The binder covers a patch where strands of the target meet a loop bearing acidic and hydrophobic side chains. The target is a lipoyl-binding domain-containing protein from Alphaproteobacteria, and the binder is an antibody Fv.

Target sequence: MVEIRISSDLWDANVNPEGIIANWFYPDGSAVAAGATITELMVEKTTFDITAPSAGILHIAVPKDGVVKPGMVVGTIDAA

Starting design: VH: QITLKESGPTLVKPTQTLTLTCTFSGFSLADGQGLVSWIRQPPGKALEWLASIFGLGSKKYNPSLKSRLTVTKDTSKNQVVLTMTNMDPVDTATYYCARRYQGPKGYWGQGTLVTVSS VL: DIQMTQSPSSLSTSVGDRVTITCRASQDIGYDLAWYQQKPGKAPKLLIYDIYLLASGVASRFSGSGSGTDFTFTISSLQPEDVATYFCQQYLNGTSTFGQGTKLEIK

Predicted complex (target, then binder):
Amino acid sequence: MVEIRISSDLWDANVNPEGIIANWFYPDGSAVAAGATITELMVEKTTFDITAPSAGILHIAVPKDGVVKPGMVVGTIDAA
Amino acid sequence: QITLKESGPTLVKPTQTLTLTCTFSGFSLADGQGLVSWIRQPPGKALEWLASIFGLGSKKYNPSLKSRLTVTKDTSKNQVVLTMTNMDPVDTATYYCARRYQGPKGYWGQGTLVTVSS
Amino acid sequence: DIQMTQSPSSLSTSVGDRVTITCRASQDIGYDLAWYQQKPGKAPKLLIYDIYLLASGVASRFSGSGSGTDFTFTISSLQPEDVATYFCQQYLNGTSTFGQGTKLEIK
């Protein structure tokens, strides 16, 4: 199991404490390749693409419109 | 392909101000993504972080050098600029810009050697 | 200020051997720990990020582990092309501190 973690250097949490999941590009339970863009976050009208850290089966923990913060886990990837 | 290139003077006299520019190709700084950092390495020594700028514009500085450093971003030119005041011979180093984006890729420029000598 | 203490400072070993390098952070840095390879005259190359995740295109003989303040980098079977200096980086909250490096050589 590999965690999909929002990097703490993506945006400054002291300026913007929260963002949202704008979109998931793959359904929960689907296969993804390493490096594929799997979700898009929104912070202050700016979008941030999140890529899969590994290949495997995607498990979504935070759905579309869910609130996110730097350092937070938004899903996991299990080896197929 | 994403590339980063440092430019600026290679020789600076003590007390002068150093200005270095990092120019990006293959992506746009205007997309607000990622973190750009300036890092230096004195010959034969460890890497030392100087400053970072987030995609949304917030900045962080090495506390021991903060009074001497300014980092700015010019999205229209696709550049990040570092200014370091009151240069001294101990500041002789290779200066790198680097970008880390969420995920498995890190990008570093080739570095530029800056020599501080009278 | 987060300090990174890396050991050993140098290491000489044989092709095929397991190599282990450690870093200790002066405070909890969460998952914000990377490992780099640097060859003479070159910019550093990212190998491992977020403690254990391989960077793109990096061979599987490289691995990372640890948590909190104590971190380990491993080469499972040393290859001739792995001769380089290796160092850790913490990057908590957009800051950064590097270990002093470990020079790896082949006997």

Numbering runs sequentially along each chain, without an antibody scheme. All structures here are computed, and every effect on binding is a judgment drawn from those models rather than a measurement.

At the start, the heavy-chain loops meet target Asp9 to Asp12 and the strand around target Phe48. The light chain reaches target Arg5, Ser8 and Pro53. Each trial modifies the current lead, initially the starting design, and its replacements carry forward only if they improve on it.

## Trial 1: Light-chain 94

What does light-chain Gly94 to Arg do?

Result: Predicted binding is far weaker. The glycine only grazes target Ser8 and Asp9, and with arginine the antibody cannot be placed reliably. Despite the nearby negative charge, this loop may need glycine's small size or flexibility.

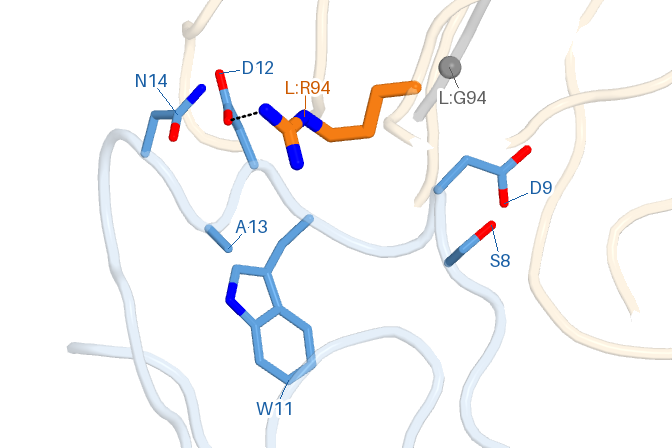
Light-chain Gly94 to Arg near target Ser8, Asp9 and Trp11, with the old residue gray, the new one orange and the target's residues blue. Throughout, dashed lines are the polar contacts of just the one model drawn; some don't hold up in repeat predictions, and the text doesn't count them.

## Trial 2: Heavy-chain 35

How does heavy-chain Leu35 to Tyr fare?

Result: It scores below the current lead. Both side chains rest against target Asp9. Heavy-chain Gly34 gains a backbone hydrogen bond to target Leu10, but heavy-chain Gln102 loses target Ile50, so the larger ring may displace neighboring loops.

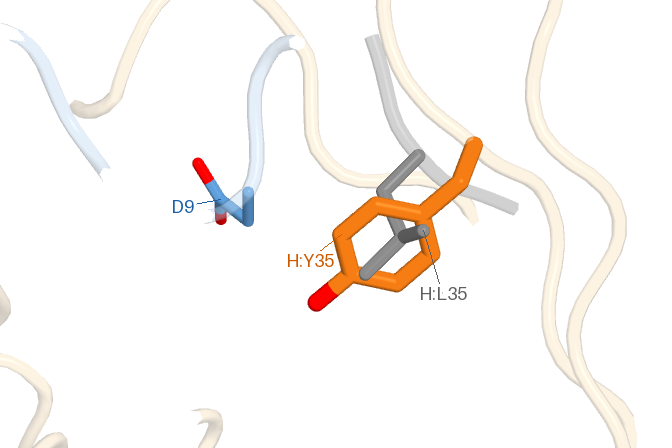
Heavy-chain Leu35 to Tyr beside target Asp9.

## Trial 3: Heavy-chain 33, light-chain 94

What if heavy-chain Gln33 to Arg accompanies light-chain Gly94 to Lys?

Result: This is a much poorer predicted binder. Gln33 normally hydrogen-bonds to the target Thr47 backbone and lies against Phe48, but the variant has no dependable modelled arrangement. Trial 1 casts suspicion on the long, positive residue at 94, though neither replacement is isolated here.

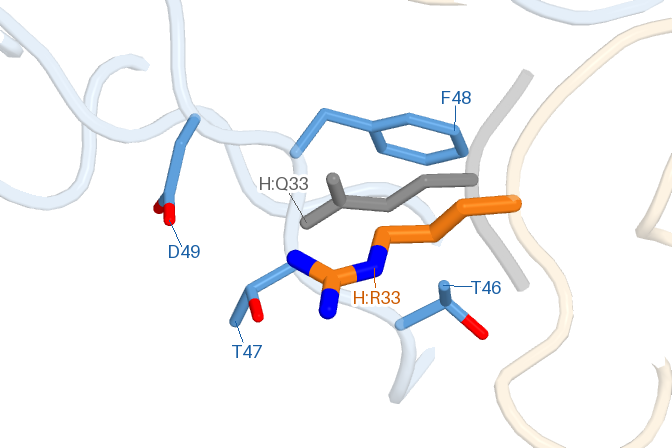
Heavy-chain Gln33 to Arg near target Thr47 and Phe48.

## Trial 4: Heavy-chain 34 and 100

What comes of pairing heavy-chain Gly34 to His with heavy-chain Arg100 to His?

Result: Predicted binding is about the same. The arginine's salt bridge to target Asp9 gives way to a histidine hydrogen bond, while His34 finds no lasting partner. Heavy-chain Gln33 gains a hydrogen bond to the target Asp49 backbone. The salt bridge appears replaceable, at least in this pairing.

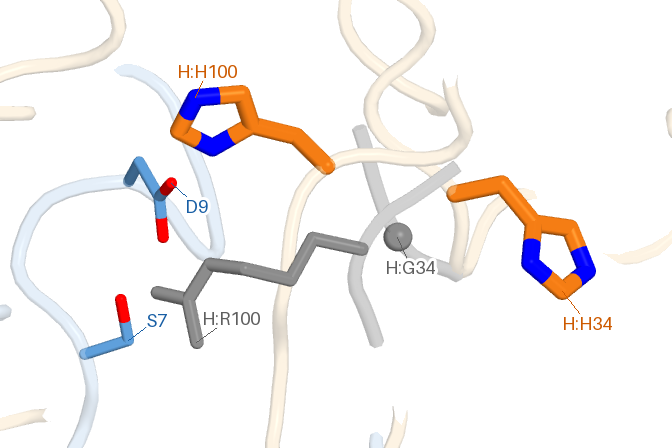
Heavy-chain Arg100 to His and Gly34 to His near target Ser7 and Asp9.

## Trial 5: Heavy-chain 102

Does heavy-chain Gln102 to Phe change anything?

Result: It scores about level with the current lead. Glutamine hydrogen-bonds to the backbone of target Arg5 and Ser7. Phenylalanine cannot, but it lies against both and keeps contact with target Ile6, Leu10 and Ile50, so packing may offset the lost bonds.

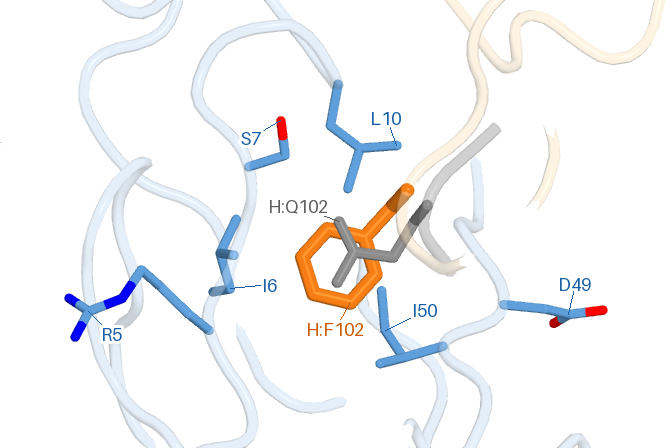
Heavy-chain Gln102 to Phe among target Arg5, Ser7, Leu10 and Ile50.

## Trial 6: Heavy-chain 56 and 103

How do heavy-chain Leu56 to Val and Gly103 to Phe work together?

Result: Predicted binding hardly moves. Leucine spans target Val43, Thr46 and Phe48, whereas the shorter valine just brushes Thr46, and Phe103 only skims target Ser7. A new contact between heavy-chain Tyr101 and target Phe48 may compensate.

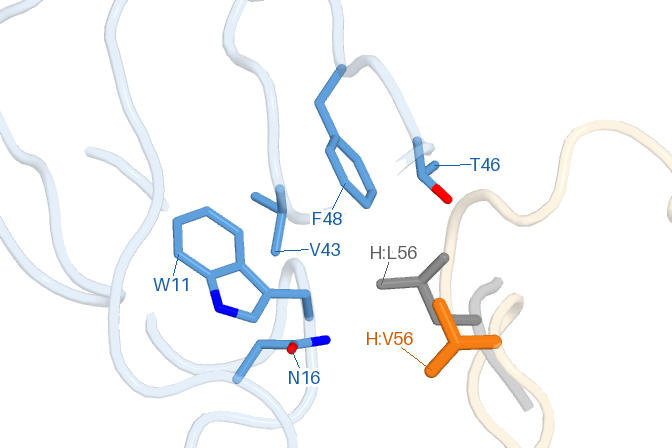
Heavy-chain Leu56 to Val beside target Val43, Thr46 and Phe48.

## Trial 7: Heavy-chain 33 and 102

What about two aromatic replacements, heavy-chain Gln33 to Phe and Gln102 to Tyr?

Result: The variant is a comparable predicted binder. Both glutamines' hydrogen bonds to the target backbone disappear. Phe33 makes only glancing contacts, while Tyr102 leans on target Leu10 and Asp49. The contacts do not explain why the losses cost so little.

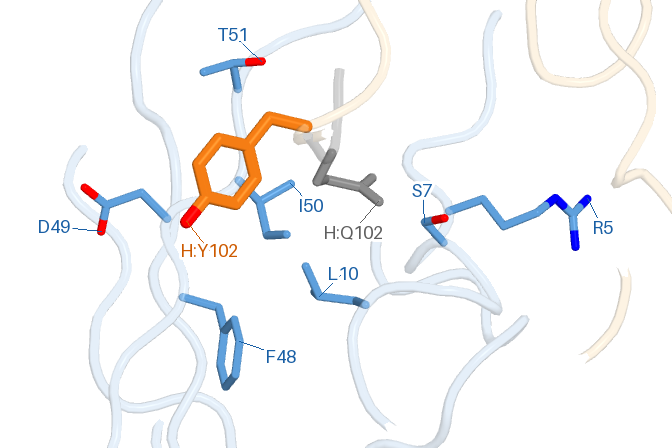
Heavy-chain Gln102 to Tyr near target Leu10 and Asp49.

## Trial 8: Heavy-chain 55

What follows from heavy-chain Gly55 to Ser?

Result: Predicted binding is stronger, and this becomes the current lead. Glycine has no consistent target contact, but serine reaches target Phe48. Covering more of that ring plausibly outweighs the contact lost between heavy-chain Phe54 and target Leu10.

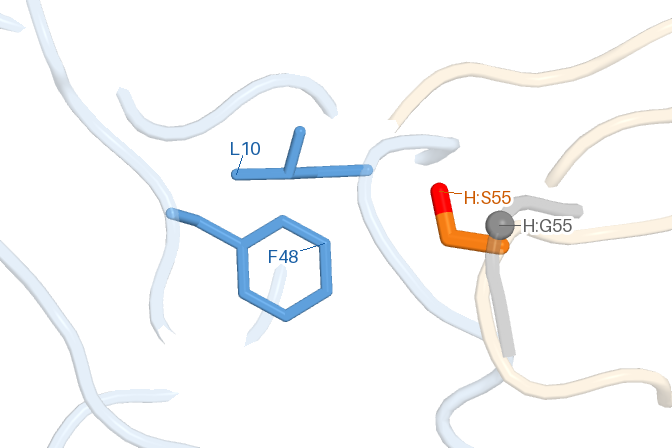
Heavy-chain Gly55 to Ser near target Leu10 and Phe48.

## Trial 9: Heavy-chain 33

How does heavy-chain Gln33 to Lys compare?

Result: It scores above the current lead and is kept alongside Ser55. In the Ser55 design, Gln33 touches target Phe48 but lacks its earlier hydrogen bond to the Thr47 backbone. Lysine makes both contacts, probably because its hydrocarbon stem suits the ring while its amine can donate to a backbone carbonyl.

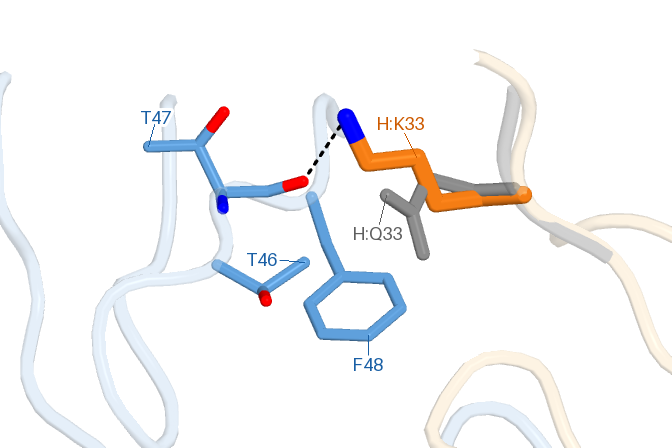
Heavy-chain Gln33 to Lys beside target Thr47 and Phe48.

## Trial 10: Heavy-chain 101

What is the effect of heavy-chain Tyr101 to Ile?

Result: The design is a poorer predicted binder. Tyrosine sits against target Leu10 and hydrogen-bonds to the Asp49 backbone. Isoleucine, shorter and without a hydroxyl, holds neither contact, suggesting that hydrophobicity alone is not enough.

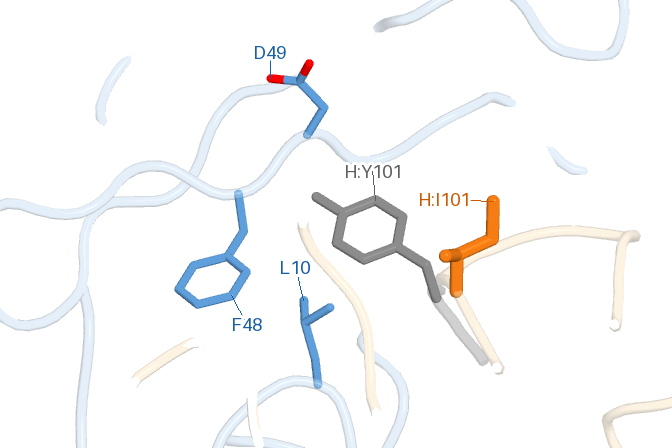
Heavy-chain Tyr101 to Ile near target Leu10, Phe48 and Asp49.

## Trial 11: Light-chain 91

Does light-chain Tyr91 to Phe make a difference?

Result: Predicted binding is essentially unchanged. Tyrosine only skirts target Ser8 and Asp9, and phenylalanine still grazes Ser8, so this hydroxyl seems to contribute little.

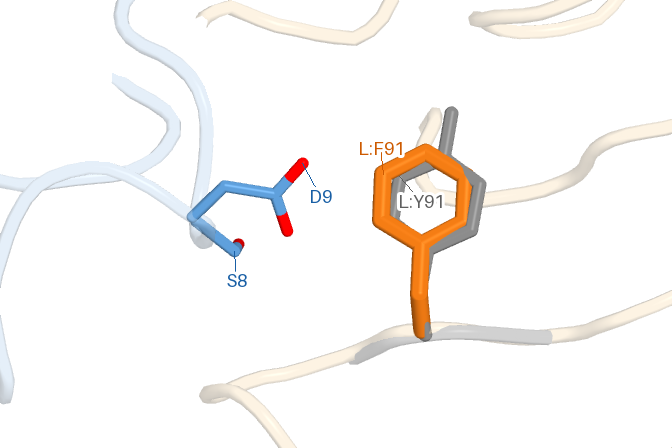
Light-chain Tyr91 to Phe near target Ser8 and Asp9.

## Trial 12: Heavy-chain 35

What happens with heavy-chain Leu35 to Asn?

Result: It scores far below the current lead. Asparagine trades leucine's packing against target Asp9 for a hydrogen bond to that residue's backbone. Heavy-chain Lys33 and Leu56 both lose target Phe48, so the new bond may come at the expense of the wider fit.

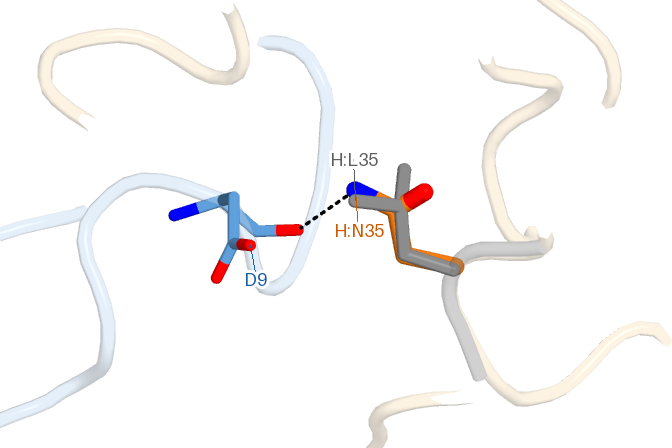
Heavy-chain Leu35 to Asn beside target Asp9.

## Trial 13: Heavy-chain 101

How does the interface respond to heavy-chain Tyr101 to Asn?

Result: Predicted binding is much weaker. The contacts with target Leu10 and Asp49 vanish, and heavy-chain Lys33 slips off target Phe48. Asparagine can form hydrogen bonds but probably lacks the reach needed here.

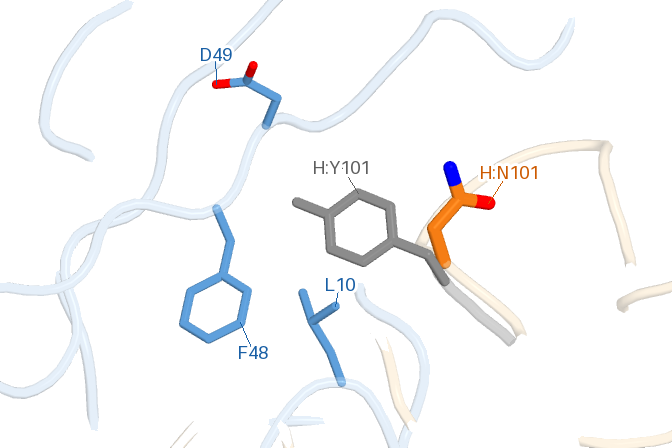
Heavy-chain Tyr101 to Asn near target Leu10, Phe48 and Asp49.

## Trial 14: Heavy-chain 35, light-chain 52

What do heavy-chain Leu35 to Thr and light-chain Tyr52 to Val yield?

Result: They give a far poorer predicted binder. Threonine hydrogen-bonds to the target Asp9 backbone, and heavy-chain Lys33 loses target Phe48. Valine gives up tyrosine's faint contact with target Val2 and Glu3. The resemblance to trial 12 points toward position 35, without excluding a role for 52.

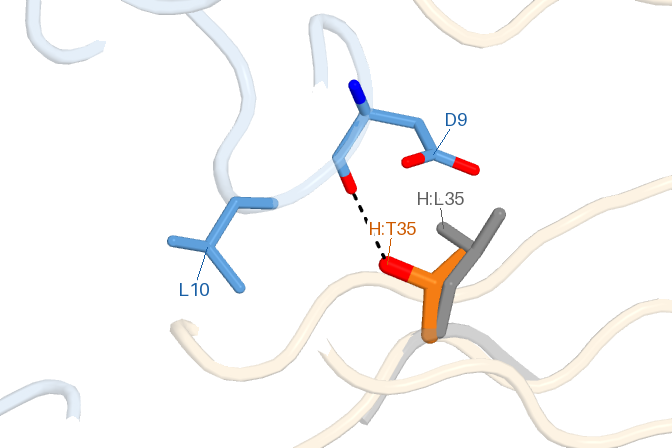
Heavy-chain Leu35 to Thr near target Asp9 and Leu10.

## Trial 15: Heavy-chain 33

Where does heavy-chain Lys33 to Trp land?

Result: It scores below the current lead. The hydrogen bond to target Thr47 goes, tryptophan scarcely meets Phe48, and heavy-chain Ser55 loses that ring too. Since phenylalanine is tolerated in trial 7's pairing, the trouble may be greater bulk disturbing the Ser55 contact.

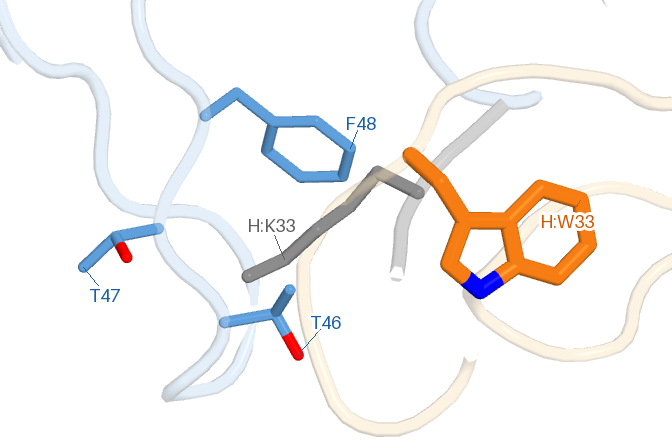
Heavy-chain Lys33 to Trp beside target Thr47 and Phe48.

## Trial 16: Heavy-chain 102, light-chain 91

What if heavy-chain Gln102 to Gly joins light-chain Tyr91 to Ser?

Result: Predicted binding is stronger, and both replacements enter the current lead. Glycine surrenders the hydrogen bonds to target Arg5 and Ser7, Ser91 merely brushes target Ser8, and light-chain Asn93 loses its bond to Ser8. These losses do not explain the gain. Smaller residues may let the loops settle, as heavy-chain Tyr101 now also lies against target Phe48 and Asp49, but neither replacement can be credited alone.

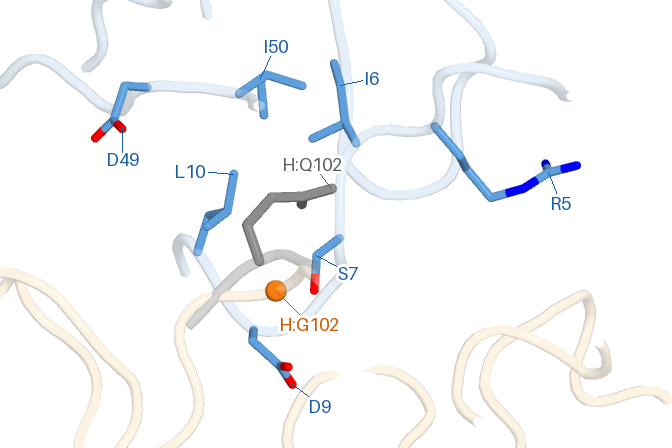
Heavy-chain Gln102 to Gly among target Arg5, Ser7, Asp9 and Leu10.

## Trial 17: Light-chain 32

What does lengthening light-chain Asp32 to Glu do?

Result: The two designs score about alike. Glutamate keeps the hydrogen bond to target Ser8 and adds one to its backbone, a gain perhaps offset by the cost of ordering a more flexible side chain.

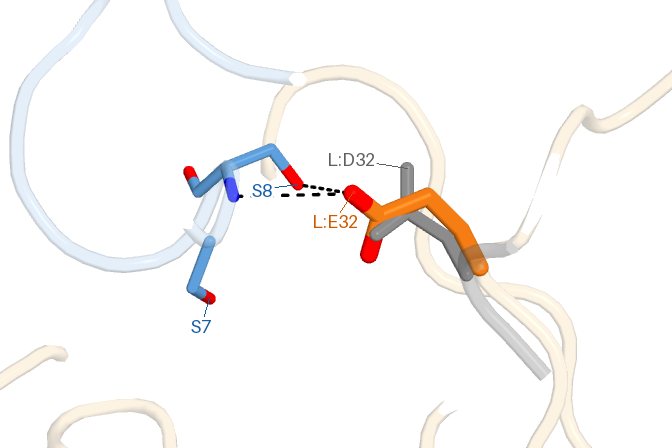
Light-chain Asp32 to Glu beside target Ser7 and Ser8.

## Trial 18: Heavy-chain 101

How does heavy-chain Tyr101 to Gln turn out?

Result: Predicted binding is weaker. Tyrosine nestles against target Leu10, Phe48 and Asp49, hydrogen-bonding to both the backbone and side chain of Asp49. Glutamine makes only marginal contacts, and heavy-chain Ser55 loses target Phe48. New contacts elsewhere apparently cannot replace the ring and its hydroxyl.

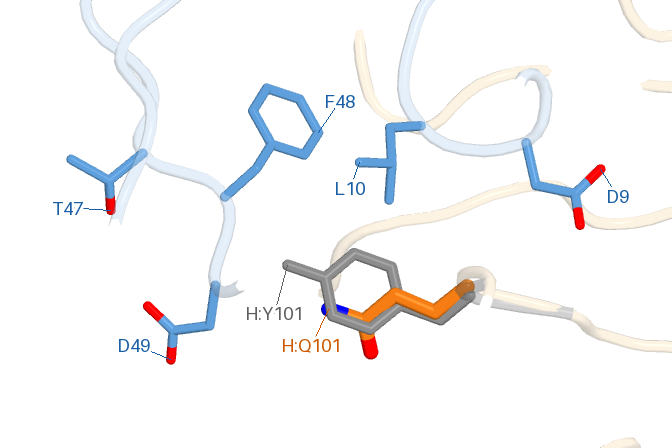
Heavy-chain Tyr101 to Gln near target Leu10, Phe48 and Asp49.

## What this target wants

The best design carries heavy-chain Gln33 to Lys, Gly55 to Ser and Gln102 to Gly, plus light-chain Tyr91 to Ser. It is a far better predicted binder than the start, with a confidently modelled interface.

Final design: VH: QITLKESGPTLVKPTQTLTLTCTFSGFSLADGKGLVSWIRQPPGKALEWLASIFSLGSKKYNPSLKSRLTVTKDTSKNQVVLTMTNMDPVDTATYYCARRYGGPKGYWGQGTLVTVSS VL: DIQMTQSPSSLSTSVGDRVTITCRASQDIGYDLAWYQQKPGKAPKLLIYDIYLLASGVASRFSGSGSGTDFTFTISSLQPEDVATYFCQQSLNGTSTFGQGTKLEIK

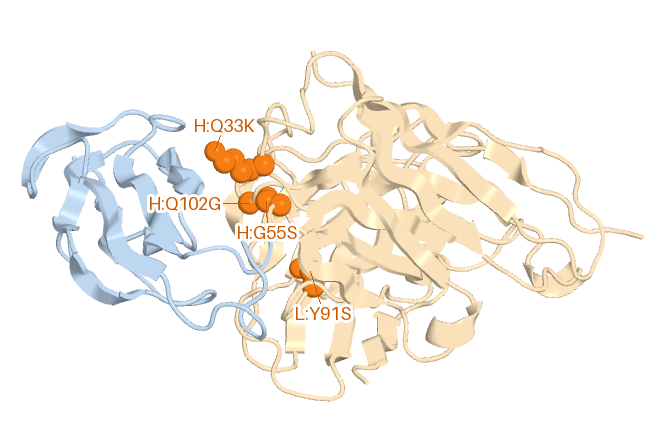
The final complex, with the target pale blue, the binder pale orange and side chains that differ from the start as orange spheres.

The predictions favor surrounding target Phe48 with heavy-chain side chains: a slender hydrogen-bond donor at 33, a small serine at 55, an aliphatic residue at 56, and tyrosine at 101, which also bonds to target Asp49. Along the acidic loop, they favor heavy-chain Leu35 against target Asp9. Heavy-chain Phe54, Ser58 and Lys60 hold target Asp12, and light-chain Tyr31 and Leu53 meet target Arg5 and Pro53, though these positions go untested. Either acidic residue at light-chain 32 suits target Ser8, and small residues at heavy-chain 102 and light-chain 91 are favored as a pair.

The predictions argue against replacing heavy-chain Tyr101, placing tyrosine or small polar residues at heavy-chain 35, using tryptophan at heavy-chain 33, or putting long, positive side chains at light-chain 94. They also disfavor gaining a hydrogen bond at the price of packing around target Phe48.